# Mutating a nanobody against a bacterial glycosyltransferase

The target was a glycosyltransferase from Pseudomonadota, possibly a single domain of the enzyme. Its site was a largely helical patch of hydrophobic side chains, with a few polar residues alongside.

Target sequence: MKVAFFQPYLANWRIEFLEYFTDKFKSGEVIVYDGGFGGKNDTKSVSGNKARFSFKKLMSFSPVFKFKGQIYPFYFSPFLFFNLVKDMPDVVVTEGEINFINNISILFYCFIFNKKYVWWSLGKVRTRKKNIVNKFLDPIVDFLLLRASCVMARNTLAQSYYINEKGINASKVIVAPNSMNHHKVENFTEENRVKLLKTKKK

Starting nanobody (VHH) sequence: QVQLQESGGGLVQAGGSLRLSCAASGTVSRGDFMGWYRQAPGKEREFVATIYGSTITYYADSVKGRFTISRDNAKNTVYLQMNSLKPEDTAVYYCAVLRPLGNPLKYWGQGTQVTVSS

A model of the two together, with the target as the first chain:
């Protein structure tokens, strides 16, 4: 079984998770697509060549749209569909809401080739105001979310959001934190995870 | 609507060949994908091959180089030439028409059994 992760940007803390997952996923192959949109806030430039997973940097665009004081970054990797078809992964793990344009390509790939995708997300952004831009985007994001085979919620708050507000079957929603250093996981408390997710996007 | 009828399945020894046919009744446009999918006992249905138009083809890695998909638009028929068959190819093979803009989005045939003995 081949699993592909699409990351709009690839941060050091995500590398740790991907290395851990790859080490535990001995029955198959892992591919990581990097969109290259990463900010420098909490990331360092990463050489994916040191990792056990296969790594592909994709040509990508990140136009920014401003509307009523809100900034809407869009992430688009025009060759994502071609790379998916070339590599033919059985499962695609995608970033959720922020990656909706690329998720259209992922959905189309999964539709044609009878493959599955997994929605990996923080869930609800409580500080966003409802406006006409969100009114048009939310149905598109919801359509894509509802066709995911599984949701990897980054914490228990996100899990509750997908179950209770989006109506996703609880059996399809699992908790998978953003950072998966196994030496750190046992010391991580629920409050620290909640604080991290509220003060940091992702 | 579209109805699909597969034929050409059967029992064959490893290394042998079969040719599957699928006739579509109803309208199938050039904007539709026609393809083959298979399901082994206890497994989920998996992609085998698809054709878009008459020339654009995609194959699963497990069958690439051994299987060839083709389409006769005049007969509204899709074919799967299966060469160098392996026991792992044993499955029910389903023909499909996929309509990205349709309702329903997918049409399935009833399936034809392919059994490859070692």
């Amino acid at each position: 079984m081949k699993v592909a992760f699409f990351q709009p940007y690839l941060a050091n803390w995500r590398i740790e998770f991907l290395e851990y997952f790859t080490d535990k996923f001995k029955s198959g192959e892992v591919i990581v697509y990097d969109g290259g949109f990463g900010g420098k806030n909490d990331t360092k430039s990463v050489s994916g060549n040191k990792a056990r997973f296969s790594f592909k940097k994709l040509m990508s665009f990140s136009p920014v749209f401003k509307f009523k004081g809100q900034i809407y970054p869009f992430y688009f990797s025009p060759f994502l569909f071609f790379n998916l078809v070339k590599d033919m992964p059985d499962v695609v793990v995608t970033e959720g809401e922020i990656n909706f344009i690329n998720n259209i390509s992922i959905l189309f790939y999964c539709f044609i080739f009878n493959k599955k995708y997994v929605w990996w997300s923080l869930g609800k952004v409580r500080t966003r105001k409802k406006n006409i831009v969100n009114k048009f985007l939310d149905p598109i994001v919801d359509f894509l979310l509802l066709r995911a085979s599984c949701v990897m919620a980054r914490n228990t708050l996100a899990q509750s959001y997908y179950i209770n507000e989006k109506g996703i079957n609880a059996s399809k929603v699992i908790v998978a934190p953003n950072s998966m250093n196994h030496h750190k996981v046992e010391n991580f408390t629920e409050e620290n995870r909640v604080k991290l997710l509220k003060t940091k996007k992702k | 609507q579209v109805q699909l009828q597969e034929s050409g399945g059967g029992l064959v020894q490893a290394g042998g060949s079969l040719r599957l046919s699928c006739a579509a009744s109803g309208t199938v446009s050039r904007g539709d994908f026609m393809g083959w999918y298979r399901q082994a006992p206890g497994k989920e249905r998996e992609f085998v091959a698809t054709i878009y138009g008459s020339t654009i083809t995609y194959y699963a890695d497990s069958v690439k180089g051994r299987f060839t998909i083709s389409r006769d638009n005049a007969k509204n028929t899709v074919y799967l030439q299966m060469n160098s068959l392996k026991p792992e190819d044993t499955a029910v093979y389903y023909c499909a028409v996929l309509r990205p803009l349709g309702n329903p989005l997918k049409y399935w045939g009833q399936g034809t059994q392919v059994t490859v003995s070692s």

Residues are numbered sequentially along each chain, not by an antibody scheme. All structures and outcomes were computed predictions, and none was confirmed by experiment.

At the start, the binder's CDR1 and CDR3 loops lay against target F108, F111 and I112, while CDR2 met target V85 and F113. The framework also took part, adding packing, hydrogen bonds and a salt bridge. Each variant was made from the best design so far, called the incumbent, and compared with it.

## F33H and Y58F

The first variant changed two binder rings: F33 in CDR1, which rested on target F108 and I112, and Y58 in CDR2, which met target V85 and F113. It ranked far worse than the start and could not be placed reliably on the target. A polar histidine may have suited its hydrophobic neighbours poorly, but the two effects could not be separated.

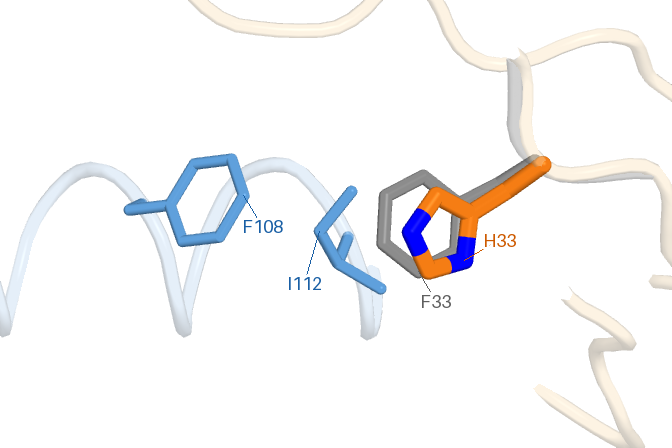
F33H overlaid on the incumbent's pose near target F108 and I112, with the old side chain gray, the new one orange and target residues blue. Throughout, dashed lines are the polar contacts of just the one model drawn; a bond that most other predictions lack is treated as absent in the text.

## L98F

Binder L98, in CDR3, sat against target F111 and I112. Replacing it with phenylalanine brought a large predicted loss, and no dependable pose emerged. Since both residues are hydrophobic, shape was the likelier problem: the rigid ring may not have fitted where leucine did.

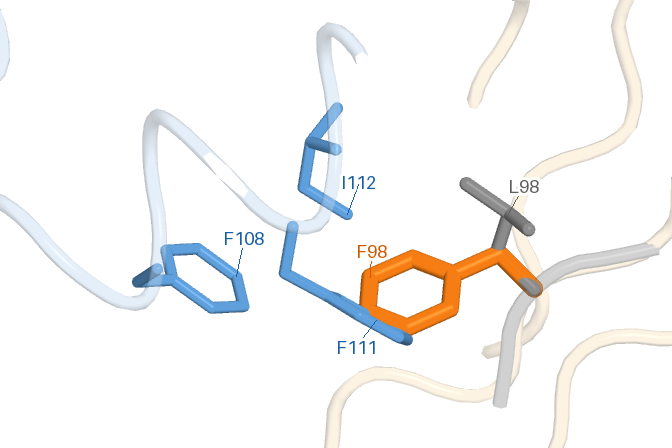
L98F overlaid on the incumbent's pose, with target F108, F111 and I112.

## F33D, L98W and P100W

Aspartate replaced binder F33, which touched target F108 and I112. In CDR3, tryptophans replaced L98, on target F111 and I112, and P100, on target F108. This variant scored far below the start, with its position unresolved. A buried charge, excess bulk or both could have been responsible.

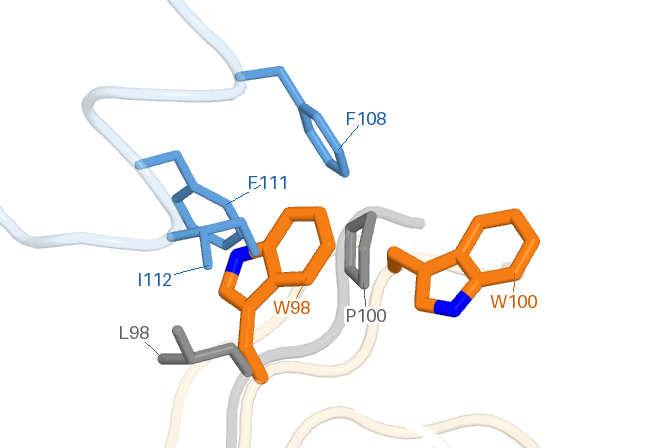
P100W and L98W overlaid on the incumbent's pose, with target F108, F111 and I112.

## P100V

Binder P100, whose ring leaned on target F108, became valine. The variant ranked better and became the incumbent.

V100 reached both F108 and F111 of the target. Elsewhere in CDR3, P104 settled against target F111 and F143, and K106 gained a hydrogen bond to the backbone of target F111, while L105 mostly withdrew from that residue. Proline restricts the backbone, so removing it may have let the loop seat more closely.

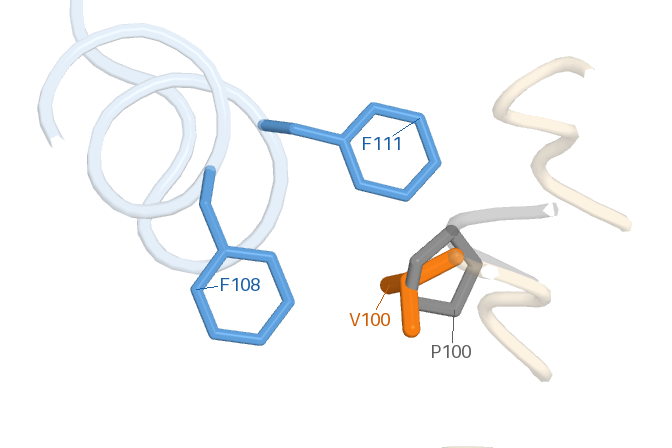
P100V beside target F108 and F111, with the old binder overlaid on the new pose.

## V100L

Leucine lengthened the side chain of binder V100, which contacted target F108 and F111. The two designs ranked about level, so valine stayed. L100 kept those contacts and also reached target I112. The position apparently tolerated either aliphatic residue, and the extra contact brought no evident benefit.

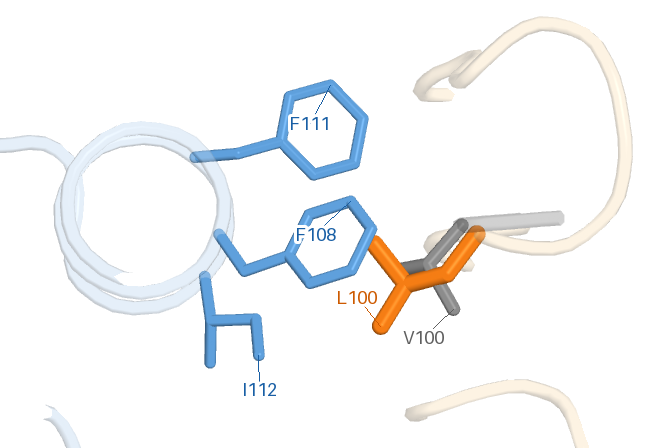
V100L with target F108, F111 and I112.

## L105D

Binder L105 in CDR3, by now only grazing target F111, was changed to aspartate. The result was a predicted loss. D105 grazed the same ring, but binder V100 no longer packed against it. The charge may have shifted the loop, suggesting that a peripheral residue can matter through its neighbours.

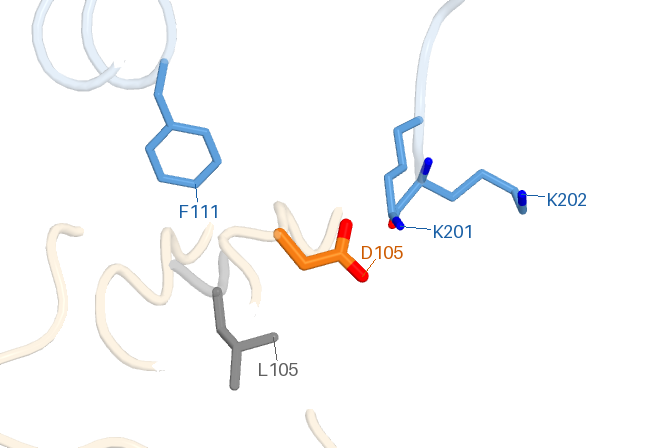
L105D with target F111, K201 and K202.

## Y58Q

In CDR2, glutamine replaced Y58, which lay against target V85 and F113. The variant scored below the incumbent. Q58 touched the same partners, so the contacts alone did not explain the drop. A flexible polar amide plausibly covered them less well than a flat ring.

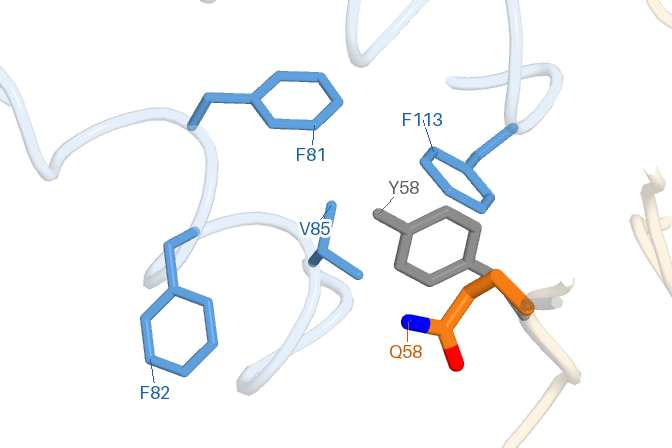
Y58Q with target F81, F82, V85 and F113.

## Y58R

The same binder tyrosine, on target V85 and F113, next became arginine. This design ranked far worse, and its placement was uncertain. A charged group was probably even harder than an amide to accommodate on this nonpolar surface.

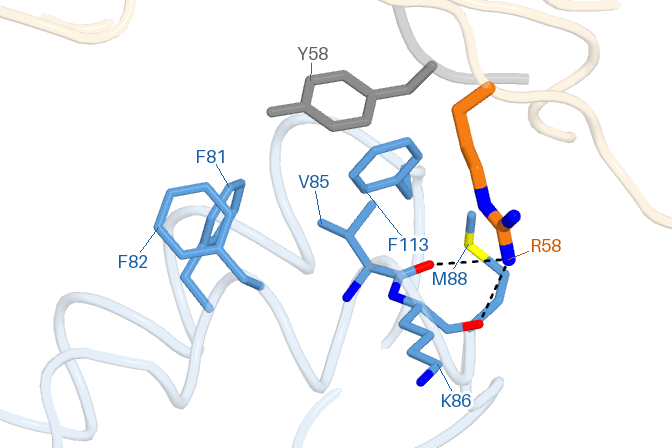
Y58R with target F81, F82, V85, K86, M88 and F113.

## Y59D, L98F and P104I

These mutations changed Y59 in CDR2, which brushed target M88, and two CDR3 residues: L98, on target F111 and I112, and P104, on target F111 and F143. The predicted loss was large, with no trustworthy pose. L98F had done similar damage alone and may have sufficed here, so little could be learned about the other two.

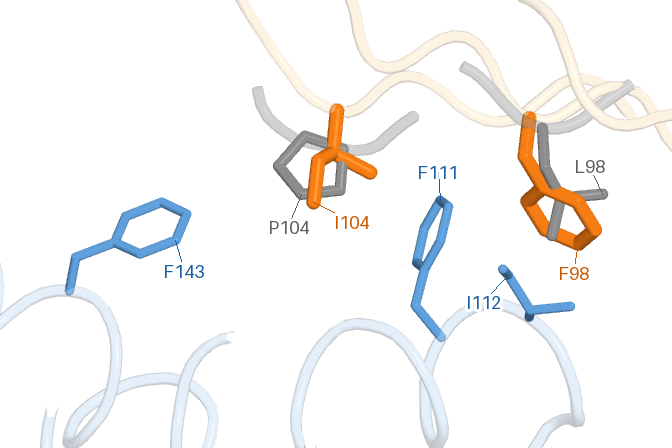
P104I and L98F overlaid on the incumbent's pose, with target F111, I112 and F143.

## Y58F and N103L

Binder Y58, against target V85 and F113, shed its hydroxyl, while N103 in CDR3, at the edge of target F143, became leucine. The pair scored above the incumbent and was carried forward with P100V.

F58 kept the tyrosine's partners, and L103 still only skimmed target F143. With contacts unchanged, lower polarity beside hydrophobic residues was a possible explanation, though neither mutation could be credited alone. The result also pointed to F33H as the likelier cause of the first variant's loss.

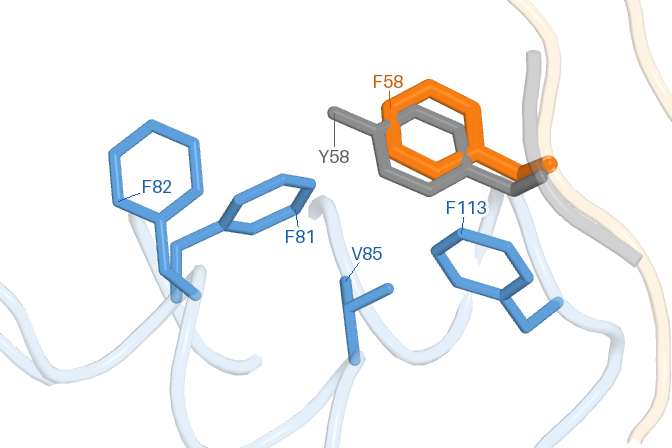
Y58F with target F81, F82, V85 and F113.

## F33Q and V100D

In this incumbent, binder F33 rested on target I112 and binder V100 on target F111. With glutamine and aspartate in their places, the variant ranked far worse and had no reliable pose. Polar groups are costly to strip of water, and these hydrophobic partners presumably offered little in return.

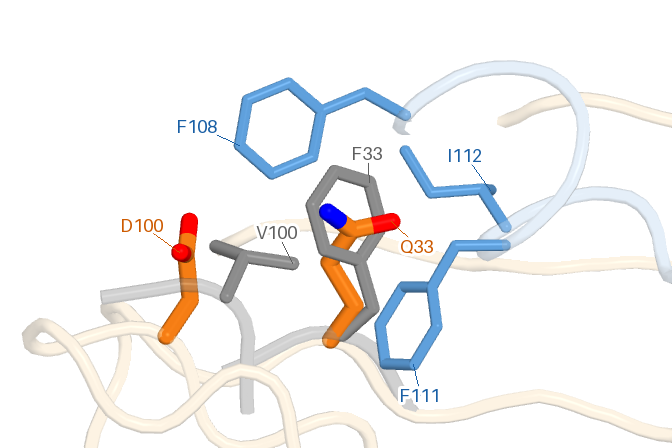
V100D and F33Q overlaid on the incumbent's pose, with target F108, F111 and I112.

## K106W

K106 in the binder's CDR3 lay along target F111 and formed hydrogen bonds to that residue's backbone and to target N114. Tryptophan there scored far below lysine, leaving no convincing complex to inspect. Lysine pairs a slender nonpolar stem with a charged tip, a combination that a bulky ring probably could not replace.

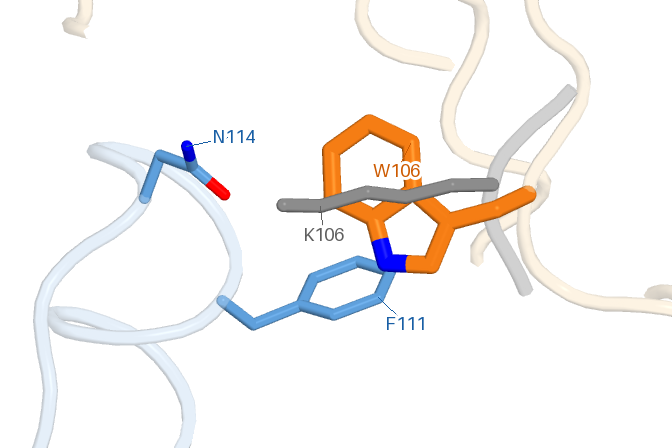
K106W overlaid on the incumbent's pose, with target F111 and N114.

## L98I, L105I and K106Y

Isoleucines replaced binder L98, on target F111 and I112, and L105, which brushed target F111. Tyrosine replaced binder K106, the partner of target F111 and N114. Together they produced a large predicted loss.

Both isoleucines kept the earlier contacts, and Y106 held on to target F111 but lacked the hydrogen bond to target N114. Binder P104 also left target F143. These missing interactions may have outweighed new framework contacts, from E44 to target K202 and from F47 to target M88, but no single mutation could be blamed.

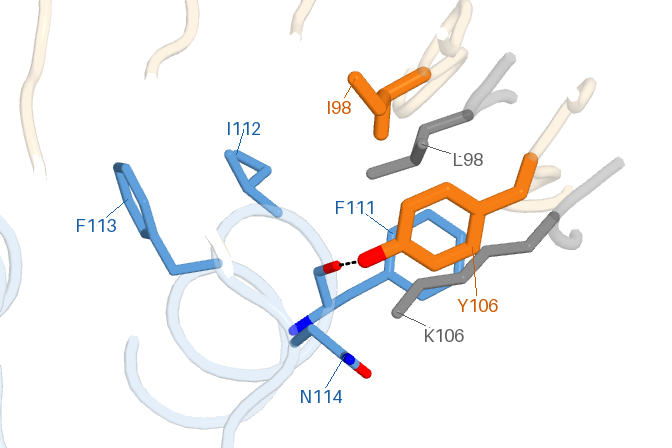
K106Y and L98I with target F111, I112, F113 and N114.

## L103K and P104V

Binder L103, lightly touching target F143, became lysine, and P104, against target F111 and F143, became valine. The variant ranked worse. K103 found no stable partner and V104 met only target F111, so letting go of target F143 was a plausible cause.

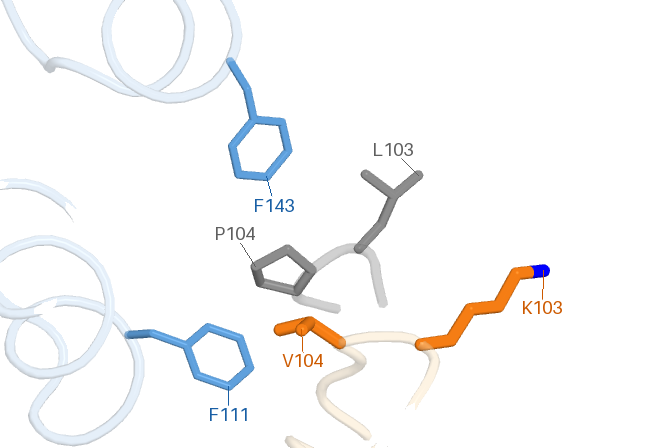
P104V and L103K with target F111 and F143.

## T50V, R99Y and P104F

This variant altered T50 in CDR2, which skimmed target I112 and F113, and two CDR3 residues: R99, just touching target F111, and P104, on target F111 and F143. It gave a predicted gain, and all three mutations joined the incumbent.

V50 now pressed against target I112, while Y99 remained marginal to target F111. F104 spread across target L107, F108, F111 and F143. Broader hydrophobic coverage probably helped, although the individual contributions were not separated.

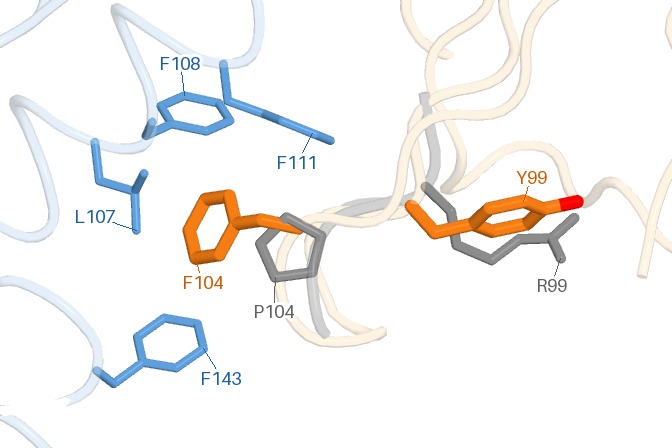
P104F and R99Y with target L107, F108, F111 and F143.

## F104S

Serine replaced binder F104, which spanned target L107, F108, F111 and F143. The variant scored below the incumbent. S104 barely reached target F111, and binder F33 lost its contact with target F108. This single mutation supported the inference that the ring at 104 supplied useful packing.

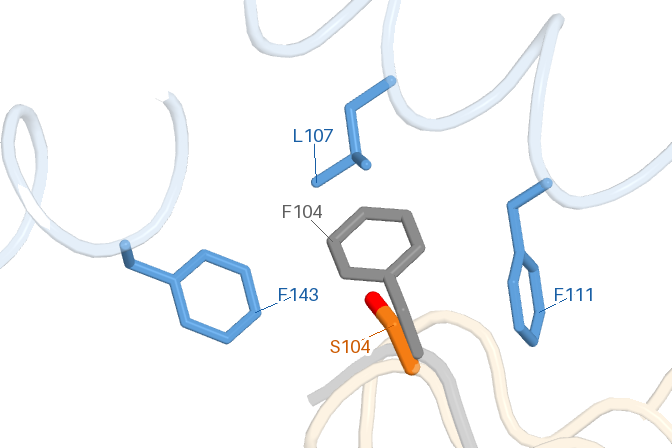
F104S beside target L107, F111 and F143, with the old binder overlaid on the new pose.

## The final design: T50V, Y58F, R99Y, P100V, N103L and P104F

The best design carried these six mutations and ranked far better than the start. Its interface was predicted with moderate confidence.

Final sequence: QVQLQESGGGLVQAGGSLRLSCAASGTVSRGDFMGWYRQAPGKEREFVAVIYGSTITFYADSVKGRFTISRDNAKNTVYLQMNSLKPEDTAVYYCAVLYVLGLFLKYWGQGTQVTVSS

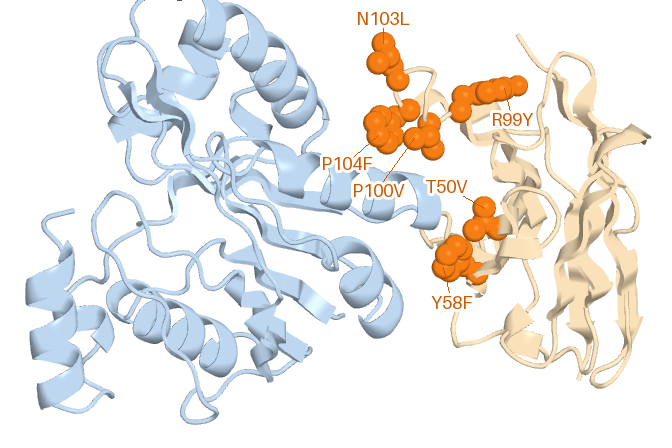
The whole final complex, with the target pale blue, the binder pale orange and side chains that differ from the start as orange spheres.

## What this target wants from a binder

The predictions favored close hydrophobic coverage of target F108, F111, I112 and F113, extending to F143. On the binder, that meant phenylalanine at 33, 58 and 104, leucine at 98, and valine or leucine at 100. V50 and L103 also packed against the target in the final model, though they, like Y99, were only introduced alongside other mutations.

Polar contacts bordered this core. Lysine was preferred at binder position 106, with modelled hydrogen bonds to target N114 and the F111 backbone. In the framework, Y37 bonded to the backbone of target I112, the R45 backbone bonded to target N114, and F47 covered target M88 and F113, although none of these three was varied.

Single mutations argued against phenylalanine at binder position 98, glutamine or arginine at 58, serine at 104, aspartate at 105 and tryptophan at 106. Combined mutations cautioned, less directly, against polar residues at 33 and 100. Overall, the predictions favored nonpolar side chains sized to each core position, with the surrounding hydrogen bonds left intact.